Binding the face of a β-sheet is a problem of mixed chemistry. At this site on a putative quinol monooxygenase from Marinomonas, aromatic and other greasy side chains lie among polar ones, with acidic loops alongside. A binder has to cover the greasy parts without stranding a charge or a hydrogen-bonding group away from water.

The target sequence: MFAAKEVFKERDIEIGSGSDGTASAGLPSQFDKGYFITAELRITDPNRVEETKARFKELCAITREEAGCTLFELHEFEEEPTKLMLWERFDSEEAFHFHHNAPYTIALKDKGLTEIVSIHQSDMV

The starting design, a 66-residue minibinder: MTLEEALDEVEKDPNEKYRELAKEVKNKMSEFSEETLSRILFYLKHYKFAKEIVFRKIRKLIKKLQ

Co-folded model of the target and the binder:
Amino acid sequence: MFAAKEVFKERDIEIGSGSDGTASAGLPSQFDKGYFITAELRITDPNRVEETKARFKELCAITREEAGCTLFELHEFEEEPTKLMLWERFDSEEAFHFHHNAPYTIALKDKGLTEIVSIHQSDMV
Amino acid sequence: MTLEEALDEVEKDPNEKYRELAKEVKNKMSEFSEETLSRILFYLKHYKFAKEIVFRKIRKLIKKLQ
């Protein structure tokens, strides 16, 4: 199936905002193609909600530095404190696999702080 | 799917919060750049799976008009 979705590369930053007096991060002039993931996670221990969020925010910061990652956002839900969602965008399947095989990704996964509720992937070619 | 079609679908949502968002985007359509309208359409394509995320993203774009 042709994934006719042109993917809008998210360049607005919510973490690390406030560059040295420059204008806000520029938006791309056109959509990028790529590998887009919407993942819903559930925090498994309600006593570790804040710790879990902090560790996933750290993962987001590291992941955004990967050359093939164009979006990696953690989303929290006030009325559902154990619910998290990740919006992820990678330039290619290879970039997606690089992230998921990275030692810091595996280390966080191995802590068992969340379980996957659902994953939706769309091709954006 | 066009932006109009996507907004029409959101206007059918049982939750007034999402319907009002769609109406606001329609009312302000001429105020957004073409690039921002493309971003809105991209977000709306994911509406079914991530309504609250889409709402937050679009609300933020509306706020930037001020």

Nothing here was measured at the bench; every structure and outcome is a computer prediction. The starting design leaned its third and fourth helices against the sheet around the target's W87. A script chose the replacements, and each candidate was made from the running best and compared with it.

The first candidate changed S to K at position 38, H to Q at 46 and E to Q at 52. The binder's S38 had grazed the target's F31, H46 had rested on F36 and W87, and E52 on F77. Predicted affinity was gained, and this became the running best. In a shifted pose, K38 had no steady partner, Q46 kept the histidine's contacts, and the binder's A50 and V54 left W87. Q52 added a hydrogen bond to the backbone of the target's E78. A neutral amide plausibly suits that acidic loop, though the credit cannot be divided.

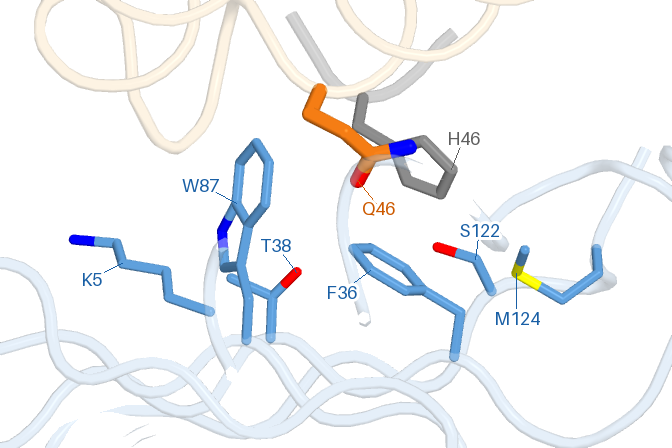
H to Q at binder position 46 near the target's F36, T38 and W87, with the old side chain gray, the new one orange and target residues blue. Here and below, any dashes link polar atoms that lie close in one sampled model; the text counts only contacts that most of the models share.

Next came R to Q at position 39 and Y to R at 43, where the old residues had brushed the target's F31 and lain against W87, respectively. The variant showed far poorer predicted binding and was dropped. The model could not place it reliably, but trading a ring for a charge beside tryptophan may have been costly.

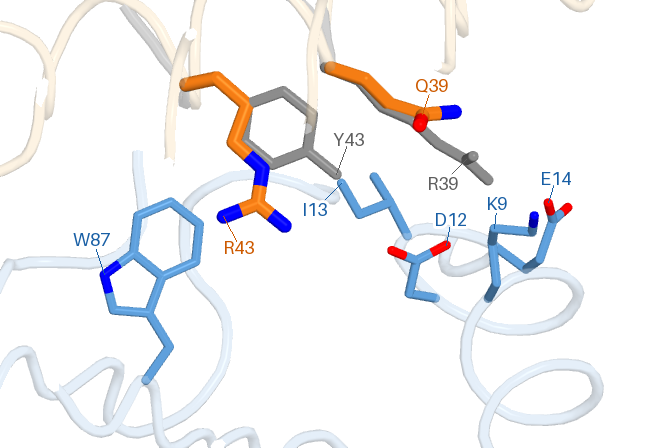
R to Q at 39 and Y to R at 43, laid onto the earlier pose near the target's E14 and W87.

Another candidate changed F to E at position 42 and F to Y at 49. F42 had nestled among the target's F31, F36 and M124, while F49 had touched H120. Engagement with the target likely faded sharply, leaving no dependable pose. Burying a carboxylate among greasy side chains is expensive, which makes E42 the natural suspect.

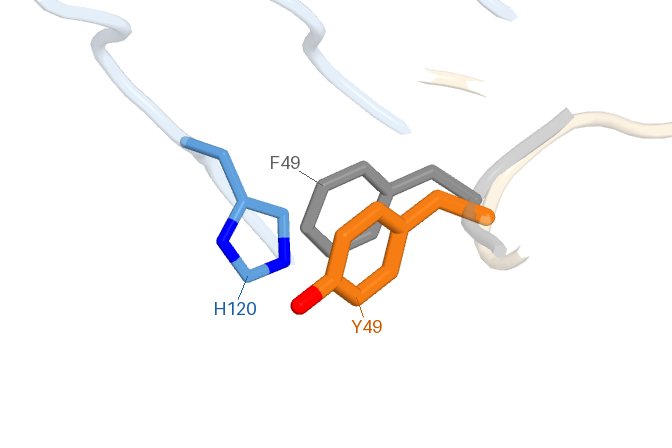
F to Y at 49, laid onto the earlier pose beside the target's H120.

F to Y at position 42, in that same cluster, was then paired with Q to E at 52, which had held the target's F77 and the E78 backbone. For this pair, computed binding was far lower and the pose uncertain. Glutamate's side chain cannot donate a hydrogen bond and might be repelled by the acidic loop, but the tyrosine's share was unknown.

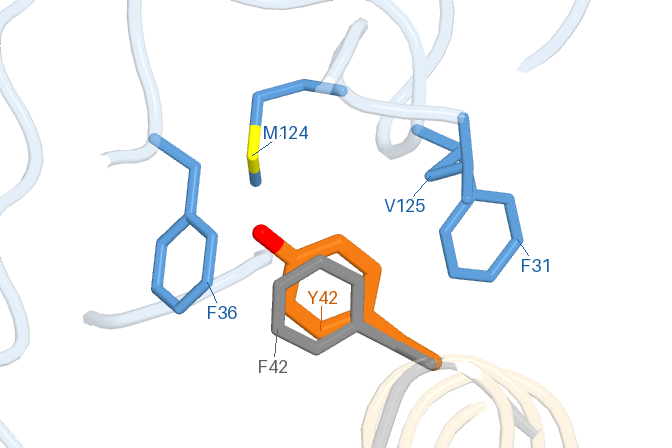
F to Y at 42, laid onto the earlier pose among the target's F31, F36 and M124.

The following candidate changed I to L at position 53 and K to E at 60. I53 had fitted against the target's H75, F77, M85 and W87; K60 had no regular partner. The modelled interaction suffered, and no trustworthy pose emerged. Leucine's different branching may have fitted less well, or the added negative charge may have been unwelcome.

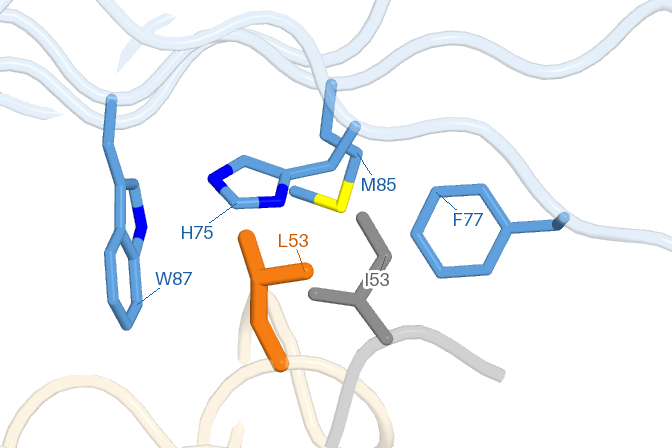
I to L at 53, with the target's H75, F77, M85 and W87.

Then came K to M at position 45, which had skimmed the target's V125, and F to Y at 49, beside H120. With these in the sequence, expected affinity was higher, and both were carried forward. M45 settled on the target's M124, and Y49 reached T38 as well as H120. As the pose moved, the binder's F42 gained L71 and W87 and its A50 gained F77, while Q46 left F36. Broader packing probably helped, and Y49 now looked an unlikely cause of the earlier loss with E42.

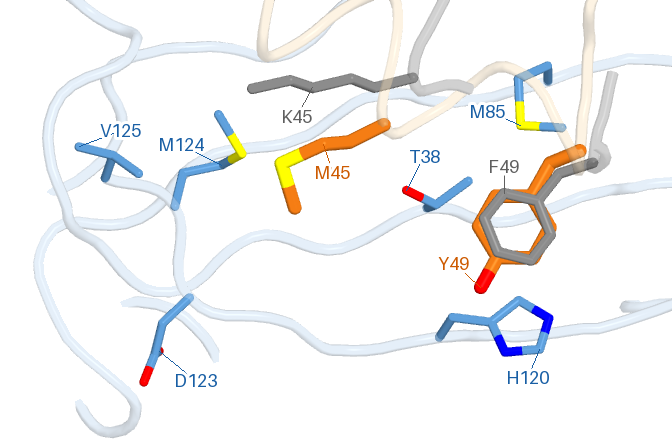
F to Y at 49 and K to M at 45, with the target's T38, H120 and M124.

F to Y at position 42 returned, with V to T at 54. F42 now lay among the target's F31, F36, L71, W87 and M124, and V54 was back against W87. Much of the predicted affinity was lost, along with any clear pose. Each replacement added a hydroxyl near greasy surface, but the contacts did not establish a cause.

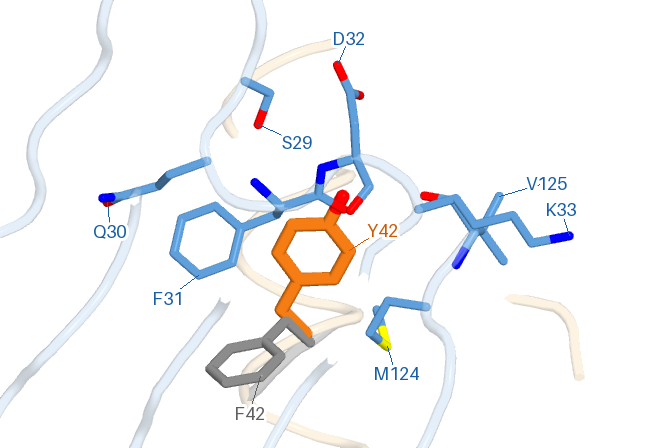
F to Y at 42, laid onto the earlier pose near the target's F31, M124 and V125.

The next candidate changed F to L at position 42, within that pocket, and A to L at 50, a loop residue touching the target's F77. It showed much poorer binding in the model and no settled placement. Leucine may have underfilled the ring's space at 42, overcrowded the alanine's at 50, or both.

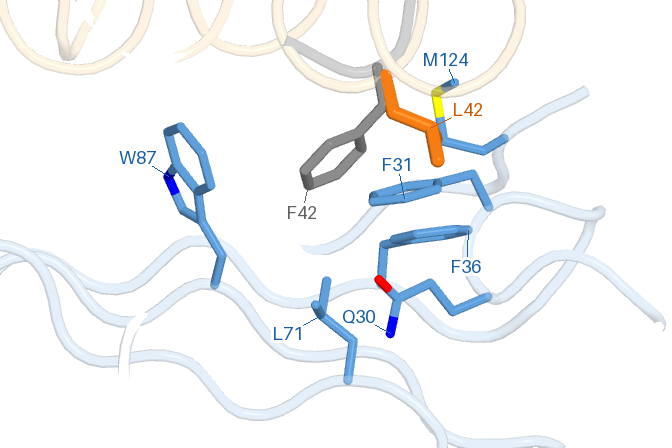
F to L at 42, laid onto the earlier pose among the target's F31, F36, L71 and W87.

K to L at position 38 came with K to L at 57. K38 had by now formed a salt bridge with the target's D32, and K57 bridged to E73 while lying along H75 and W87. Engagement likely fell away steeply, and the pose was unresolved. Leucine can mimic lysine's greasy stem but not its charged tip, so the missing salt bridges are a reasonable explanation.

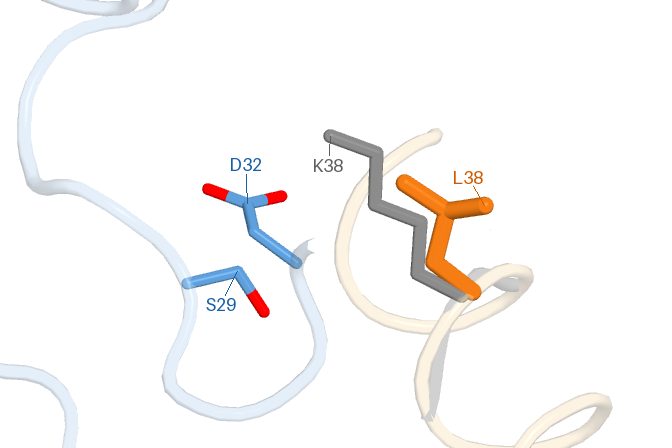
K to L at 38, laid onto the earlier pose by the target's S29 and D32.

Another candidate combined K to R at position 38, Q to E at 46 and Y to R at 49. K38 had paired with the target's D32, Q46 had hydrogen-bonded to T38 and touched W87, and Y49 had covered T38 and H120. Predicted binding was much lower, with no reliable pose. Position 38 kept its charge, so the new charges pressed against the sheet seem likelier causes.

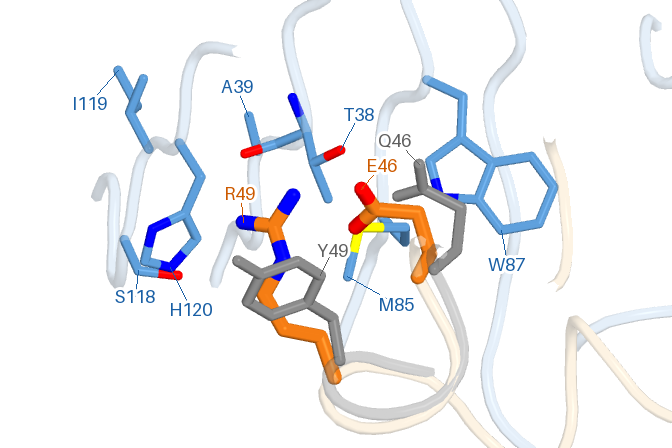
Y to R at 49 and Q to E at 46, laid onto the earlier pose near the target's T38, W87 and H120.

V to T at position 54, against the target's W87, was then tried with F to R at 55, which had no lasting target contact. The computed interaction benefited, giving a new running best. The pose shifted, T54 only grazed W87, and R55 found no partner either. These contacts did not explain the gain.

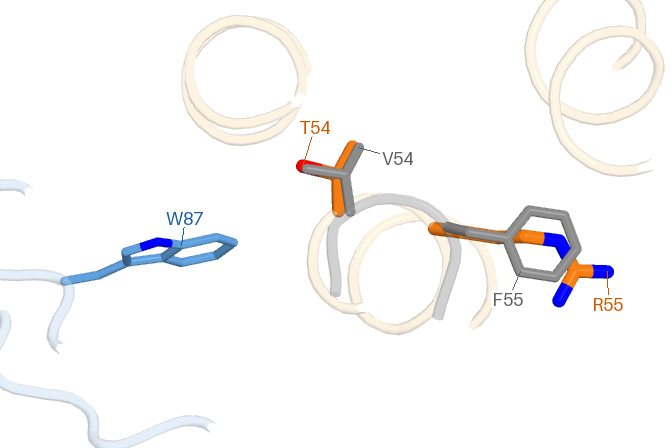
V to T at 54 and F to R at 55, with the target's W87.

Next were K to F at position 38, the partner of the target's D32, and L to M at 41, which had just reached M124. Once both were in, expected affinity was far lower and the placement doubtful. A phenyl ring cannot form the salt bridge, which may have mattered more than the mild change at 41.

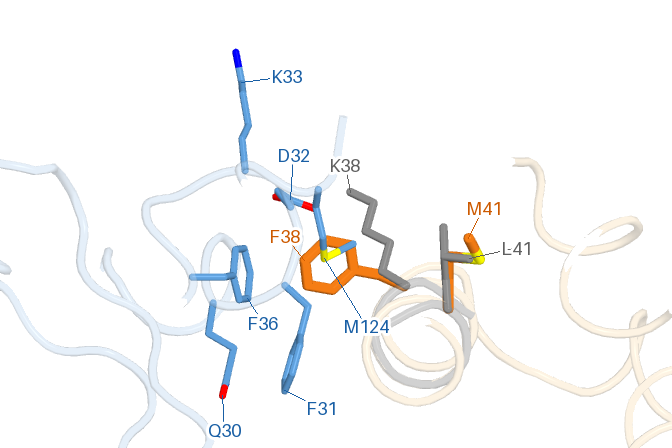
K to F at 38 and L to M at 41, laid onto the earlier pose near the target's D32 and M124.

K to E at position 38, again opposite the target's D32, was joined by Y to R at 43, which had leaned on F31 and W87. Modelled affinity dropped heavily, and no convincing pose remained. Glutamate would face a like charge, and arginine again displaced an aromatic ring; either could account for it.

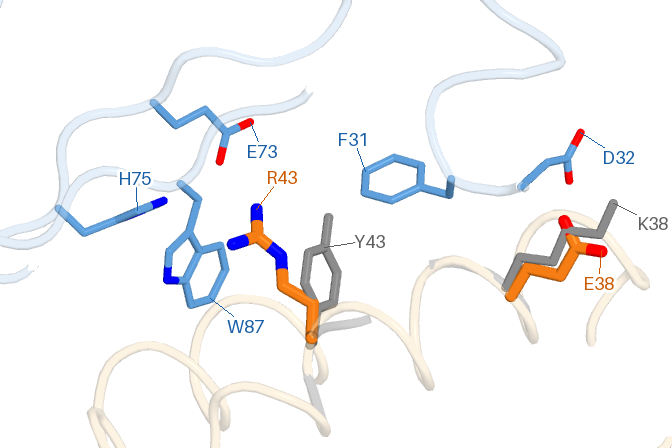
K to E at 38 and Y to R at 43, laid onto the earlier pose near the target's F31, D32 and W87.

The next candidate changed L to K at position 37, which had no steady hold on the target, and F to Y at 42, in the aromatic pocket. It showed better predicted binding and became the running best. K37 also stayed clear of the target. In an adjusted pose, Y42 kept F31, F36, L71 and W87 and exchanged M124 for V125, while the binder's A50 gained M85. Tyrosine had appeared in losing candidates, including one with T54, so its fit seems to depend on its surroundings, perhaps K37 or R55.

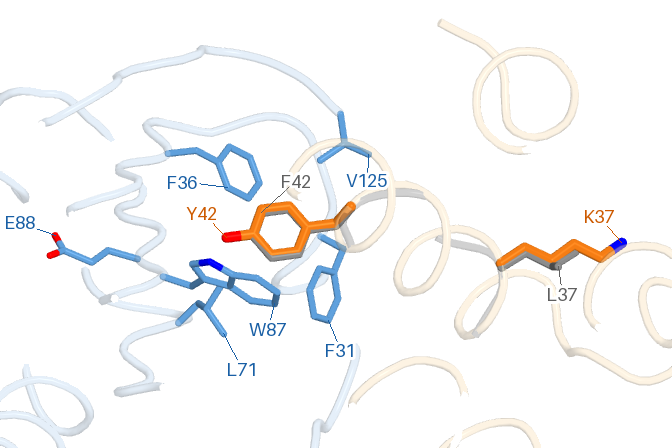
F to Y at 42 and L to K at 37, with the old binder laid onto the new pose near the target's F31, F36, W87 and V125.

Then came Y to I at position 49, I to V at 53 and R to S at 56. Y49 had spanned the target's T38, M85 and H120, I53 had sat among H75, F77, M85 and W87, and R56 had hydrogen-bonded to the E76 backbone. Engagement likely weakened greatly, with no firm pose to inspect. Every replacement was smaller, suggesting lost packing and reach.

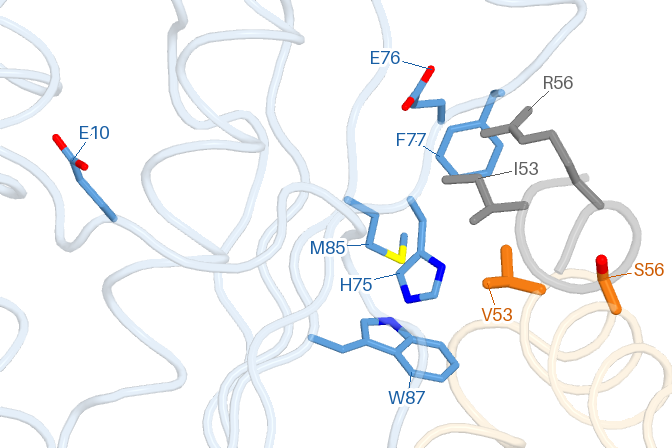
I to V at 53 and R to S at 56, with the target's H75, E76, F77 and W87.

K to H at position 38 and R to Y at 39 altered the residues touching the target's D32 and F31, respectively. For this variant, computed binding was far lower and the pose unreliable. Histidine is shorter than lysine and mostly neutral, so the pair probably gave up the salt bridge and positive charge near an acidic loop.

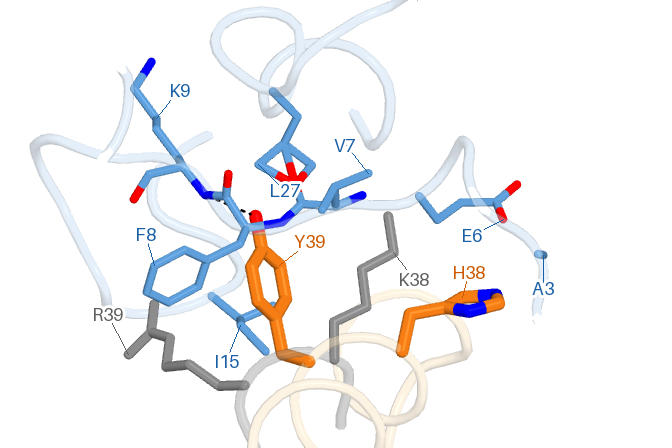
R to Y at 39 and K to H at 38, with the target's E6, F8 and K9.

Y to F at position 42, in the pocket, was combined with Q to E at 52, which had held the target's F77 and E78. The predicted interaction suffered badly, and the running best stayed. F42 filled much the same pocket, but E52 lost its hold. In the shifted pose, the binder's A50 and I53 left M85, R56 lost its bond to E76, and E35 came close to the like-charged D32, although K38 gained F31. Since phenylalanine had served in earlier running bests, glutamate at 52 was the likelier cause.

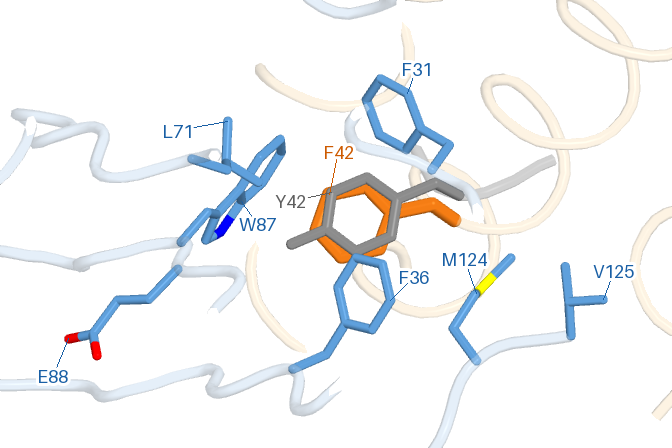
Y to F at 42, among the target's F31, F36, L71 and W87.

The best design overall was the candidate that introduced K37 and Y42. It also carried K38, M45, Q46, Y49, Q52, T54 and R55, and its predicted binding was far better than the start's, with a confidently modelled interface.

Its sequence: MTLEEALDEVEKDPNEKYRELAKEVKNKMSEFSEETKKRILYYLMQYKYAKQITRRKIRKLIKKLQ

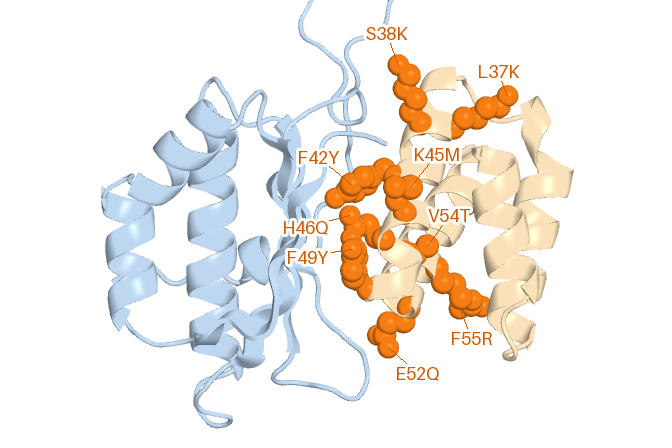
The final complex, with the target pale blue, the binder pale orange and side chains that differ from the start as orange spheres.

The predictions favor an aromatic ring at binder position 42, in the pocket formed by the target's F31, F36, L71 and W87, with the choice of F or Y depending on context. Around it they favor tyrosine at 43 against W87, tyrosine at 49 over T38, M85 and H120, a small residue at 50, and isoleucine at 53 among H75, F77, M85 and W87.

The favored polar residues are neutral glutamines at 46, hydrogen-bonding to the target's T38 and W87, and at 52, bonding to the E78 backbone. At the rim, the binder's K38 pairs with D32, K57 with E14 and E73, and R56 with the E76 backbone. The predictions argue against acids at 38 or 52, charges in place of the rings, and smaller side chains at the main packing positions. Because replacements always came in groups, each of these preferences remains an inference.